# Side-chain swaps in an antibody Fv against a Fusobacterium DUF4325 protein

The target, a DUF4325 domain-containing protein from Fusobacterium: MKIKVFEIIGGQFAVSAEKGKTLYDSIVKNISLGEIPIILDFEGIEMTISTFFNLAYGELFKDYTEEEVEKLVKFENAKEISLSQIKQVKINALKLYRRGVD

The starting Fv, with heavy (HC) and light (LC) chains each numbered sequentially: VH: QVQLQHSGGGLEQPGGSLRISCAASGFTSPFFLSSWVRQAPGKGLQWVSTIIDDDDSPHYADSVRGRFTVSRDTSKNMVYLQMNSLRVEDTALYYCVKTYLLRQFWGQGTLVTVSS VL: DIQMTQSPATLSVSPGETVTLSCRASQSITYSVAWYRHKAGQAPMILVSGIFPRASGAPARFSGSGYGTEFTLTITSLQSEDFAVYYCLQHSNGLYTFGQGTKVEVK

In silico complex, binder last:
Amino acid sequence: MKIKVFEIIGGQFAVSAEKGKTLYDSIVKNISLGEIPIILDFEGIEMTISTFFNLAYGELFKDYTEEEVEKLVKFENAKEISLSQIKQVKINALKLYRRGVD
Amino acid sequence: QVQLQHSGGGLEQPGGSLRISCAASGFTSPFFLSSWVRQAPGKGLQWVSTIIDDDDSPHYADSVRGRFTVSRDTSKNMVYLQMNSLRVEDTALYYCVKTYLLRQFWGQGTLVTVSS
Amino acid sequence: DIQMTQSPATLSVSPGETVTLSCRASQSITYSVAWYRHKAGQAPMILVSGIFPRASGAPARFSGSGYGTEFTLTITSLQSEDFAVYYCLQHSNGLYTFGQGTKVEVK
Repeated sequence: MKIKVFEIIGGQFAVSAEKGKTLYDSIVKNISLGEIPIILDFEGIEMTISTFFNLAYGELFKDYTEEEVEKLVKFENAKEISLSQIKQVKINALKLYRRGVD
Repeated sequence: QVQLQHSGGGLEQPGGSLRISCAASGFTSPFFLSSWVRQAPGKGLQWVSTIIDDDDSPHYADSVRGRFTVSRDTSKNMVYLQMNSLRVEDTALYYCVKTYLLRQFWGQGTLVTVSS
Repeated sequence: DIQMTQSPATLSVSPGETVTLSCRASQSITYSVAWYRHKAGQAPMILVSGIFPRASGAPARFSGSGYGTEFTLTITSLQSEDFAVYYCLQHSNGLYTFGQGTKVEVK
């Protein structure tokens, strides 16, 4: 399932927790519908912040391991800074939600 | 601990109506699908309907479309199946299924019998 | 609509054996397959969900594979609770189709 992030958050700026939550809800809905893997297409996104990814992506580590999340969710057309933020958000989420698990 | 409790069911005549329901407890997330799956005597599993909890977008199998209505009351964590214009082939054990991510929670089922 | 065809219809085996069950979709469903075990008197249990070889909470002896139209469920070292009916399911856009089932019975 390809999700155009621009369409889900209604614009080019992924710079709030609220927009992160909106994307998270769309991810959860599509996984629940069996539309897997989820491909997040960042075409048209001009800016992202780690707070956005904490909600949109980091919350998935409550329910799944690192390997499982990486199979469920893929990124396309993300800028290098966004990919760096995603990596750091993953590291922090694993410490927060998966300590002593796996 | 997720628990699903069925209610309703019973015996009805062809052309009659029944409403069955499913109460959920132990959920900590507001985002899930609610589905009905049935099994007729001696038959396999058959999907009946799905309602999406976040936007009330119901889906139906062709065999029940126009006769059955799925609905929910999120304040009570209830899902309902209104079955109208019942037919003998609707006789089955009806399961409530709740889906969150790739996890599925099944109730024990409620029996609906349609006979003259 | 997509049709799901399971084979074999019945499989007679002994405890501890390894078996493979098959499911074919009438058209490509990519990874949108699930496998269920249904024991008499119990609710069905999910074993495999899509892209993962095993659903969370399913016993380690279960493994699913496949893509497109051909899917398999492998059960290693069958246990007493594994003598049951197994269903494959396609699930896409909230629409579901079950296969007719494979009965696994004691030899």

None of these binders has been made or tested; all structures and outcomes are computed predictions.

## CDR-L1 and the heavy-chain loops

What does the swap LC V33L do in CDR-L1? The variant ranks lower than the starting design, which remains the baseline. Neither side chain keeps a steady contact with the target, so the contacts do not explain the drop.

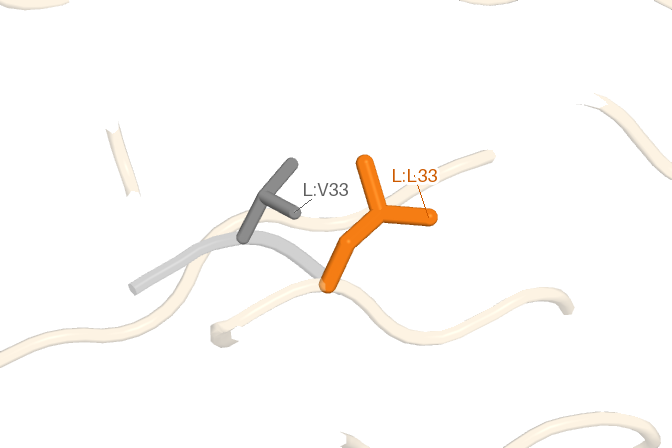
LC V33L, with no target residue near enough to draw; close-ups show old side chains in gray, new ones in orange and target residues in blue. Only one of the repeated predictions is pictured each time, with dashes for its possible hydrogen bonds; the text counts only contacts that most of the models share.

What about HC F31E in CDR-H1 together with HC L102P in CDR-H3? The pair ranks far worse. HC F31 only grazes target V28, whereas HC L102 packs against target I31 and I36 and forms a backbone hydrogen bond to Y64. The variant cannot be placed reliably on the target. Proline may distort CDR-H3, but the two swaps' effects cannot be separated.

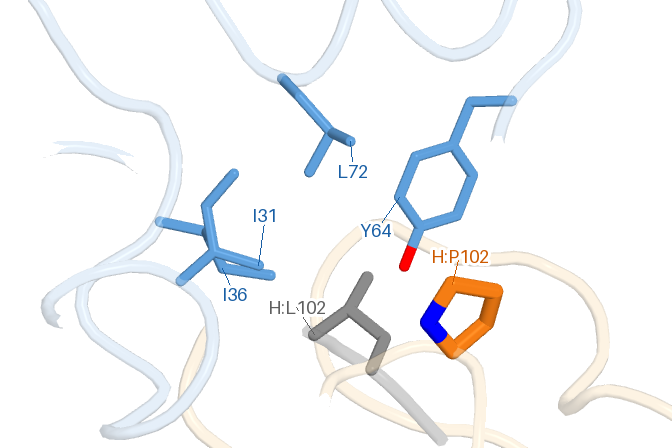
HC L102P, laid onto the earlier design's pose, with target I31, I36, Y64 and L72.

How does LC Y31S in CDR-L1 fare alongside LC G94P in CDR-L3? This variant ranks far lower. In the baseline, LC Y31 rests on target P37 and LC G94 brushes target L33; afterward, the binding pose is uncertain. Losing the aromatic ring, stiffening a flexible glycine position, or both could be responsible.

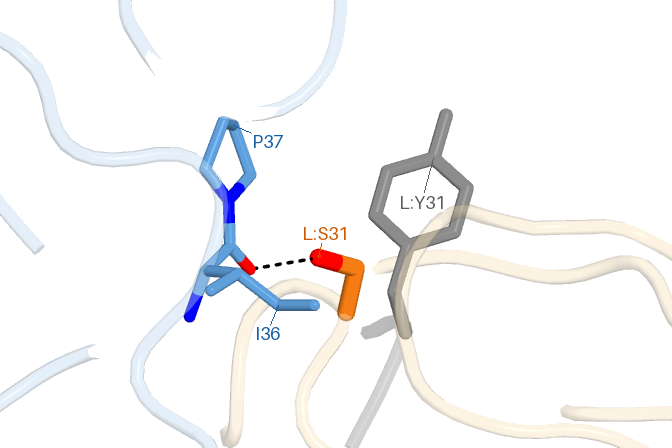
LC Y31S beside target I36 and P37.

## CDR-L3 and the target's loop

What happens with LC H91F and LC S92K, neighbors in CDR-L3? The variant ranks higher, and both swaps enter the baseline. LC H91 only skims target L33 and G34, while phenylalanine packs against G34, whose lack of a side chain leaves room for a ring. At LC 92, a hydrogen bond to target E35 becomes a salt bridge. Either change could account for the gain.

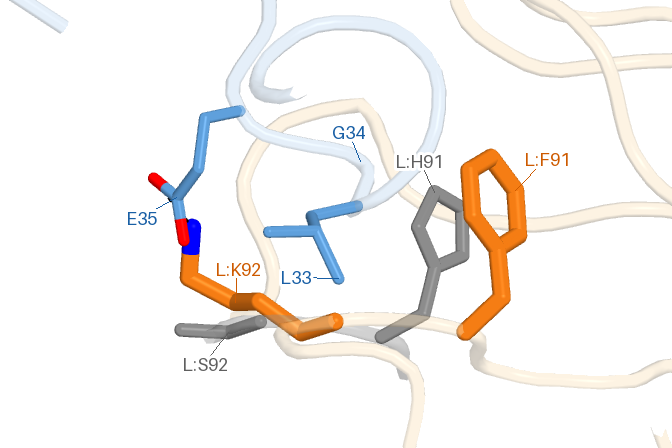
LC H91F and LC S92K with target L33, G34 and E35.

## CDR-H3 and its surroundings

What comes of combining HC L102V with LC F52L in CDR-L2? The modelled interaction gets much weaker. HC V102 touches target Y64 but lacks leucine's contacts with I31 and I36 and its backbone hydrogen bond. LC F52 spans target Y64, E68, K71 and L72, whereas its replacement reaches only E68. LC Y31 also loses target P37. Both smaller side chains seem to underfill their sites, though neither is tested alone.

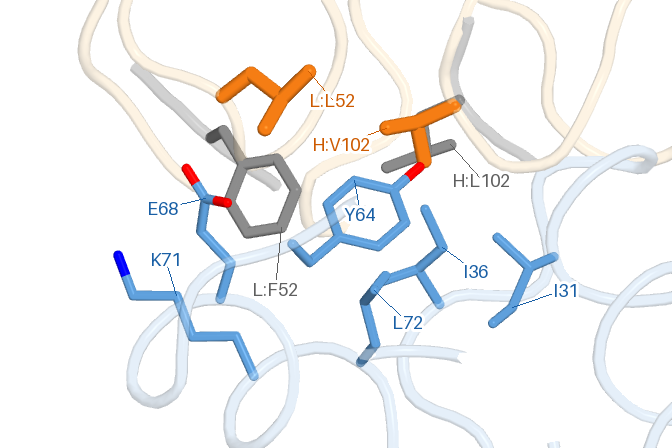
HC L102V and LC F52L among target I31, I36, Y64, E68, K71 and L72.

Does HC T99V in CDR-H3 make a difference? It ranks worse. Both residues pack against target S32, and HC F32 even gains a contact there, so the contacts offer no clear explanation. Since the two side chains are similar in shape, threonine's hydroxyl may matter.

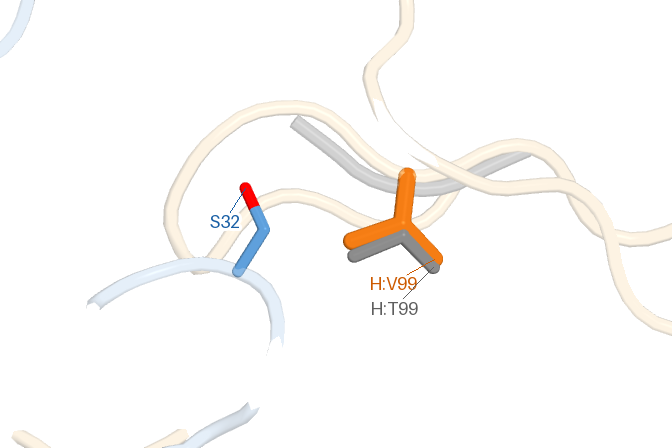
HC T99V next to target S32.

How does HC L102N do on its own? It is predicted to bind far worse. Leucine's packing against target I31 and I36 and its backbone bond to Y64 give way to a complex with no dependable pose. Asparagine is close to leucine in size but polar, suggesting that this patch needs a hydrophobic partner.

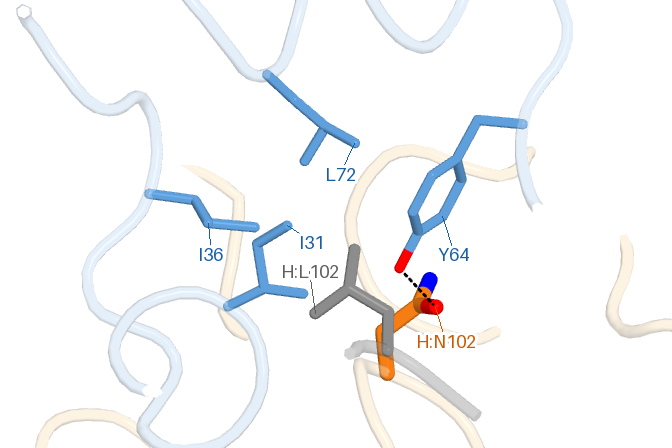
HC L102N with target I31, I36, Y64 and L72.

What follows from HC Y100L in the same loop? The variant ranks lower. Tyrosine hydrogen-bonds to target Y24 and lies against V28, while leucine makes only glancing contact with V28 and S32. Hydrophobicity alone apparently cannot replace the ring's reach and polar tip.

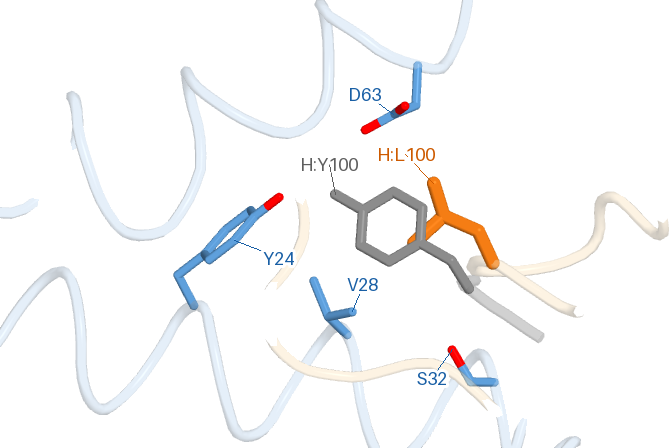
HC Y100L with target Y24, V28, S32 and D63.

And next door, HC L101G? The modelled interaction gets much weaker. The backbone hydrogen bond to target S32 survives, but packing against V28, I31, D63 and Y64 disappears. Leucine probably anchors the loop between these two stretches of the target, and glycine may also loosen it.

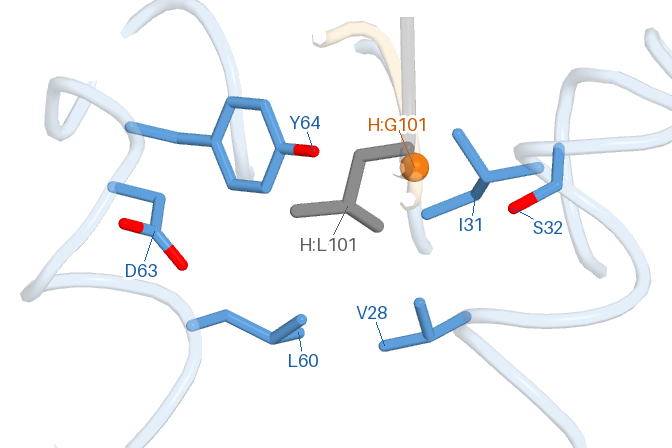
HC L101G with target V28, I31, S32, L60, D63 and Y64.

## CDR-H1 and the loops across the site

What does HC S29R do in CDR-H1? It is predicted to bind better and joins the baseline. Serine has no lasting target contact, but the long, positive arginine reaches target D63 to form a salt bridge. HC F32 also gains packing against target S32 and L33, so part of the benefit may be indirect.

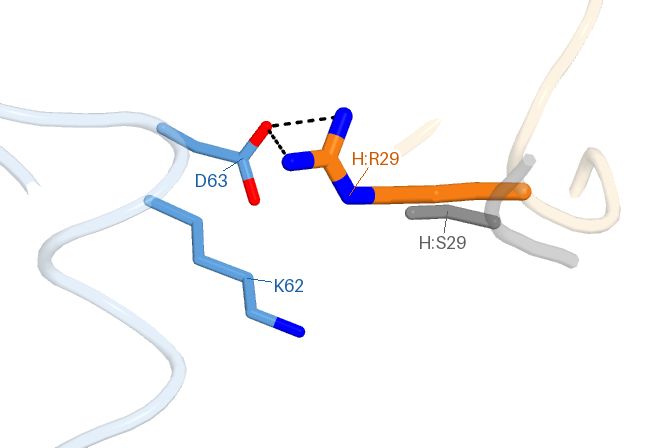
HC S29R near target K62 and D63.

How does CDR-L1 respond to LC S32G? The variant ranks far worse. Serine hydrogen-bonds to the backbone of target G34, while glycine holds no steady contact. Elsewhere, HC Y100 loses its bond to target Y24, HC I52 and LC F91 pick up target L33, and LC I51 picks up target L72. These scattered changes suggest that the serine helps set the Fv's orientation.

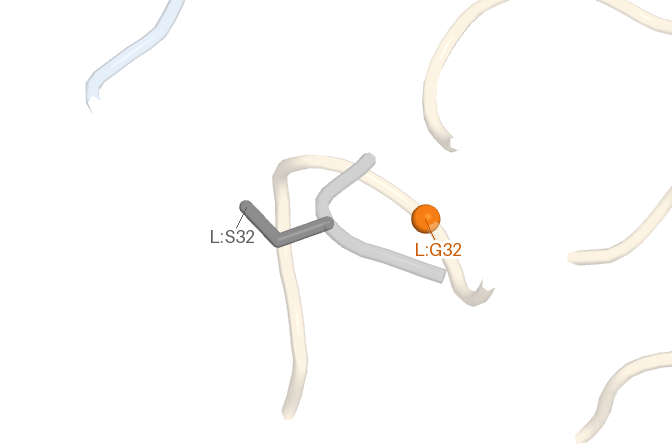
LC S32G, with the old binder laid onto the new pose and no target residue near enough to draw.

What is the effect of LC F52W in CDR-L2? It ranks far lower. Tryptophan keeps target Y64 and E68 and adds a hydrogen bond to E68, but loses K71 and L72. Contacts shift in both chains, including a new bond from LC T30 to the backbone of target I36. The larger ring may force a less favorable seating.

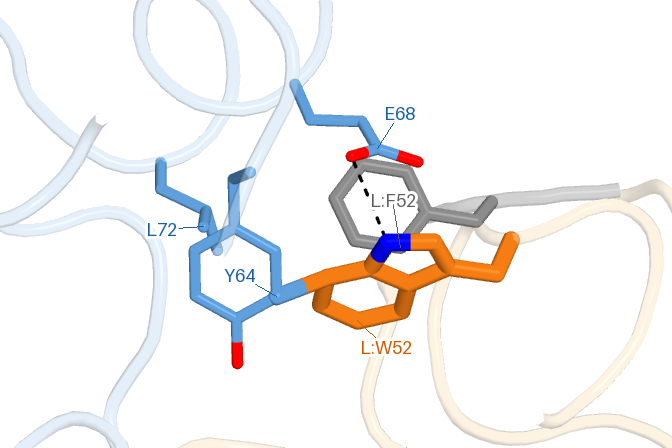
LC F52W, with the old binder laid onto the new pose, beside target Y64, E68 and L72.

How does HC L101G fare now that HC R29 is present? Again, it is predicted to bind far worse. Glycine keeps only the backbone bond to target S32, and neighboring HC L102 loses target I36. HC R29 gains a hydrogen bond to target Y24 but also sits near the like charge of K62. The missing leucine packing is the likeliest cause in both backgrounds.

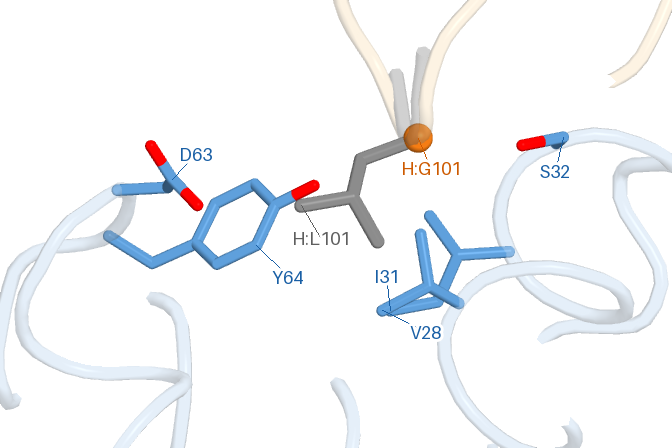
HC L101G with target V28, I31, S32, D63 and Y64.

## Around target L33 and G34

What does LC N93W do in CDR-L3? The ranking is about unchanged, and the baseline keeps asparagine. Both residues bond backbone to backbone with target L33. Tryptophan adds packing against L33 and E35 and a hydrogen bond to E35, a reminder that extra contacts need not raise a design's rank.

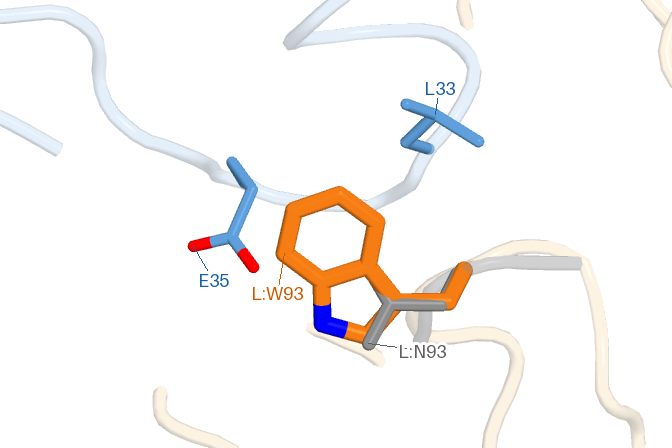
LC N93W beside target L33 and E35.

What about LC F91G, in the same loop? The modelled interaction gets much weaker. The ring's packing against target G34 is gone, and glycine merely brushes L33. HC F32 also trades target S32 and L33 for V28. The ring appears to matter, although this does not establish which of the earlier paired swaps brought their gain.

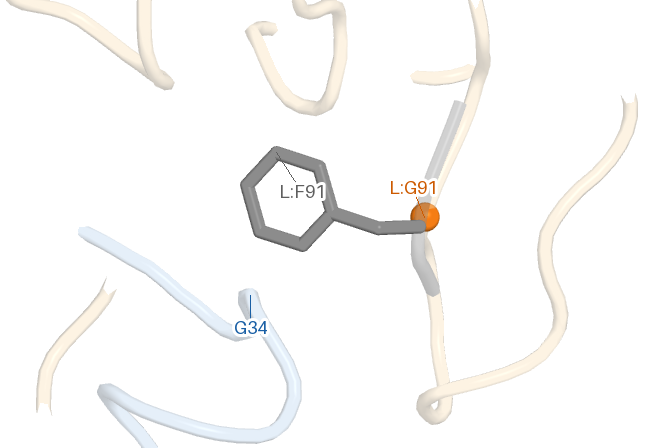
LC F91G next to target G34.

How does HC F32P play out in CDR-H1? It ranks better and is carried forward. Phenylalanine contacts target K29, S32 and L33, whereas proline contacts V28, K29 and S32. HC I52 now packs against target L33, and HC T99 against target S32. The compact, rigid proline may steady the loop and let its neighbors settle onto the helix.

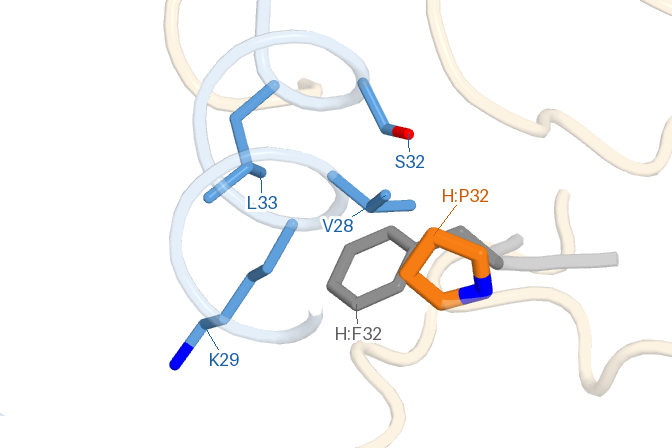
HC F32P with target V28, K29, S32 and L33.

What happens with LC S32L in CDR-L1? The variant ranks lower and is not kept. Leucine packs against target G34 and I36 but cannot make serine's hydrogen bond to the G34 backbone. Together with the glycine result, this suggests that the bond is worth more here than added bulk.

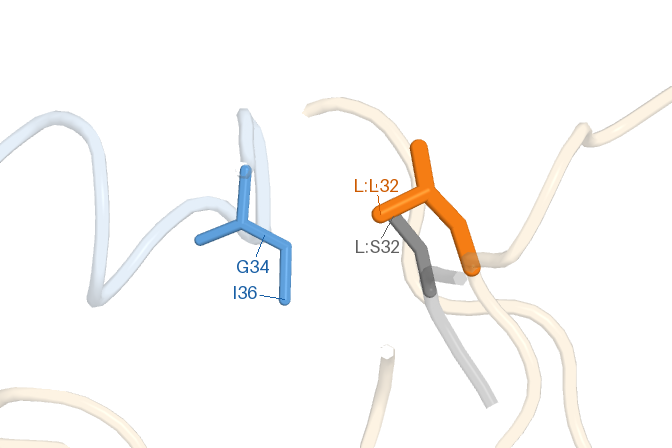
LC S32L beside target G34 and I36.

## The whole interface

The best design carries HC S29R, HC F32P, LC H91F and LC S92K. It ranks far higher than the start, and its interface is predicted with confidence.

Its sequence: VH: QVQLQHSGGGLEQPGGSLRISCAASGFTRPFPLSSWVRQAPGKGLQWVSTIIDDDDSPHYADSVRGRFTVSRDTSKNMVYLQMNSLRVEDTALYYCVKTYLLRQFWGQGTLVTVSS VL: DIQMTQSPATLSVSPGETVTLSCRASQSITYSVAWYRHKAGQAPMILVSGIFPRASGAPARFSGSGYGTEFTLTITSLQSEDFAVYYCLQFKNGLYTFGQGTKVEVK

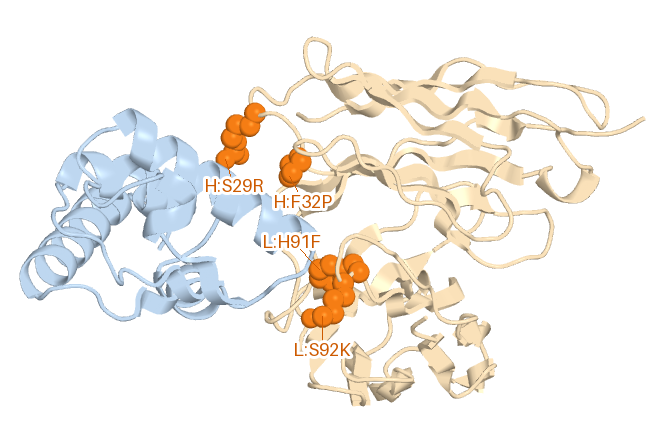
The final complex, with the target pale blue, the binder pale orange and side chains that differ from the start as orange spheres.

The predictions favor a hydrophobic center, with leucines at HC 101 and HC 102 covering target V28, I31, I36 and Y64. Around it they favor aromatic rings: HC Y100 by target Y24, LC F52 across target Y64, E68, K71 and L72, and LC F91 against target G34. A compact proline at HC 32 suits the target helix at V28 to S32.

The favored polar residues are arginine at HC 29 for target D63, serine at LC 32 for the target G34 backbone, and threonine at HC 99. The case for LC K92 is less certain, since it is never tested alone and its salt bridge is not among the final contacts.

The predictions argue against shrinking the central leucines, making HC 102 polar, stripping away the aromatic rings at HC 100 or LC 91, enlarging LC F52, or trading the LC S32 hydrogen bond for bulk.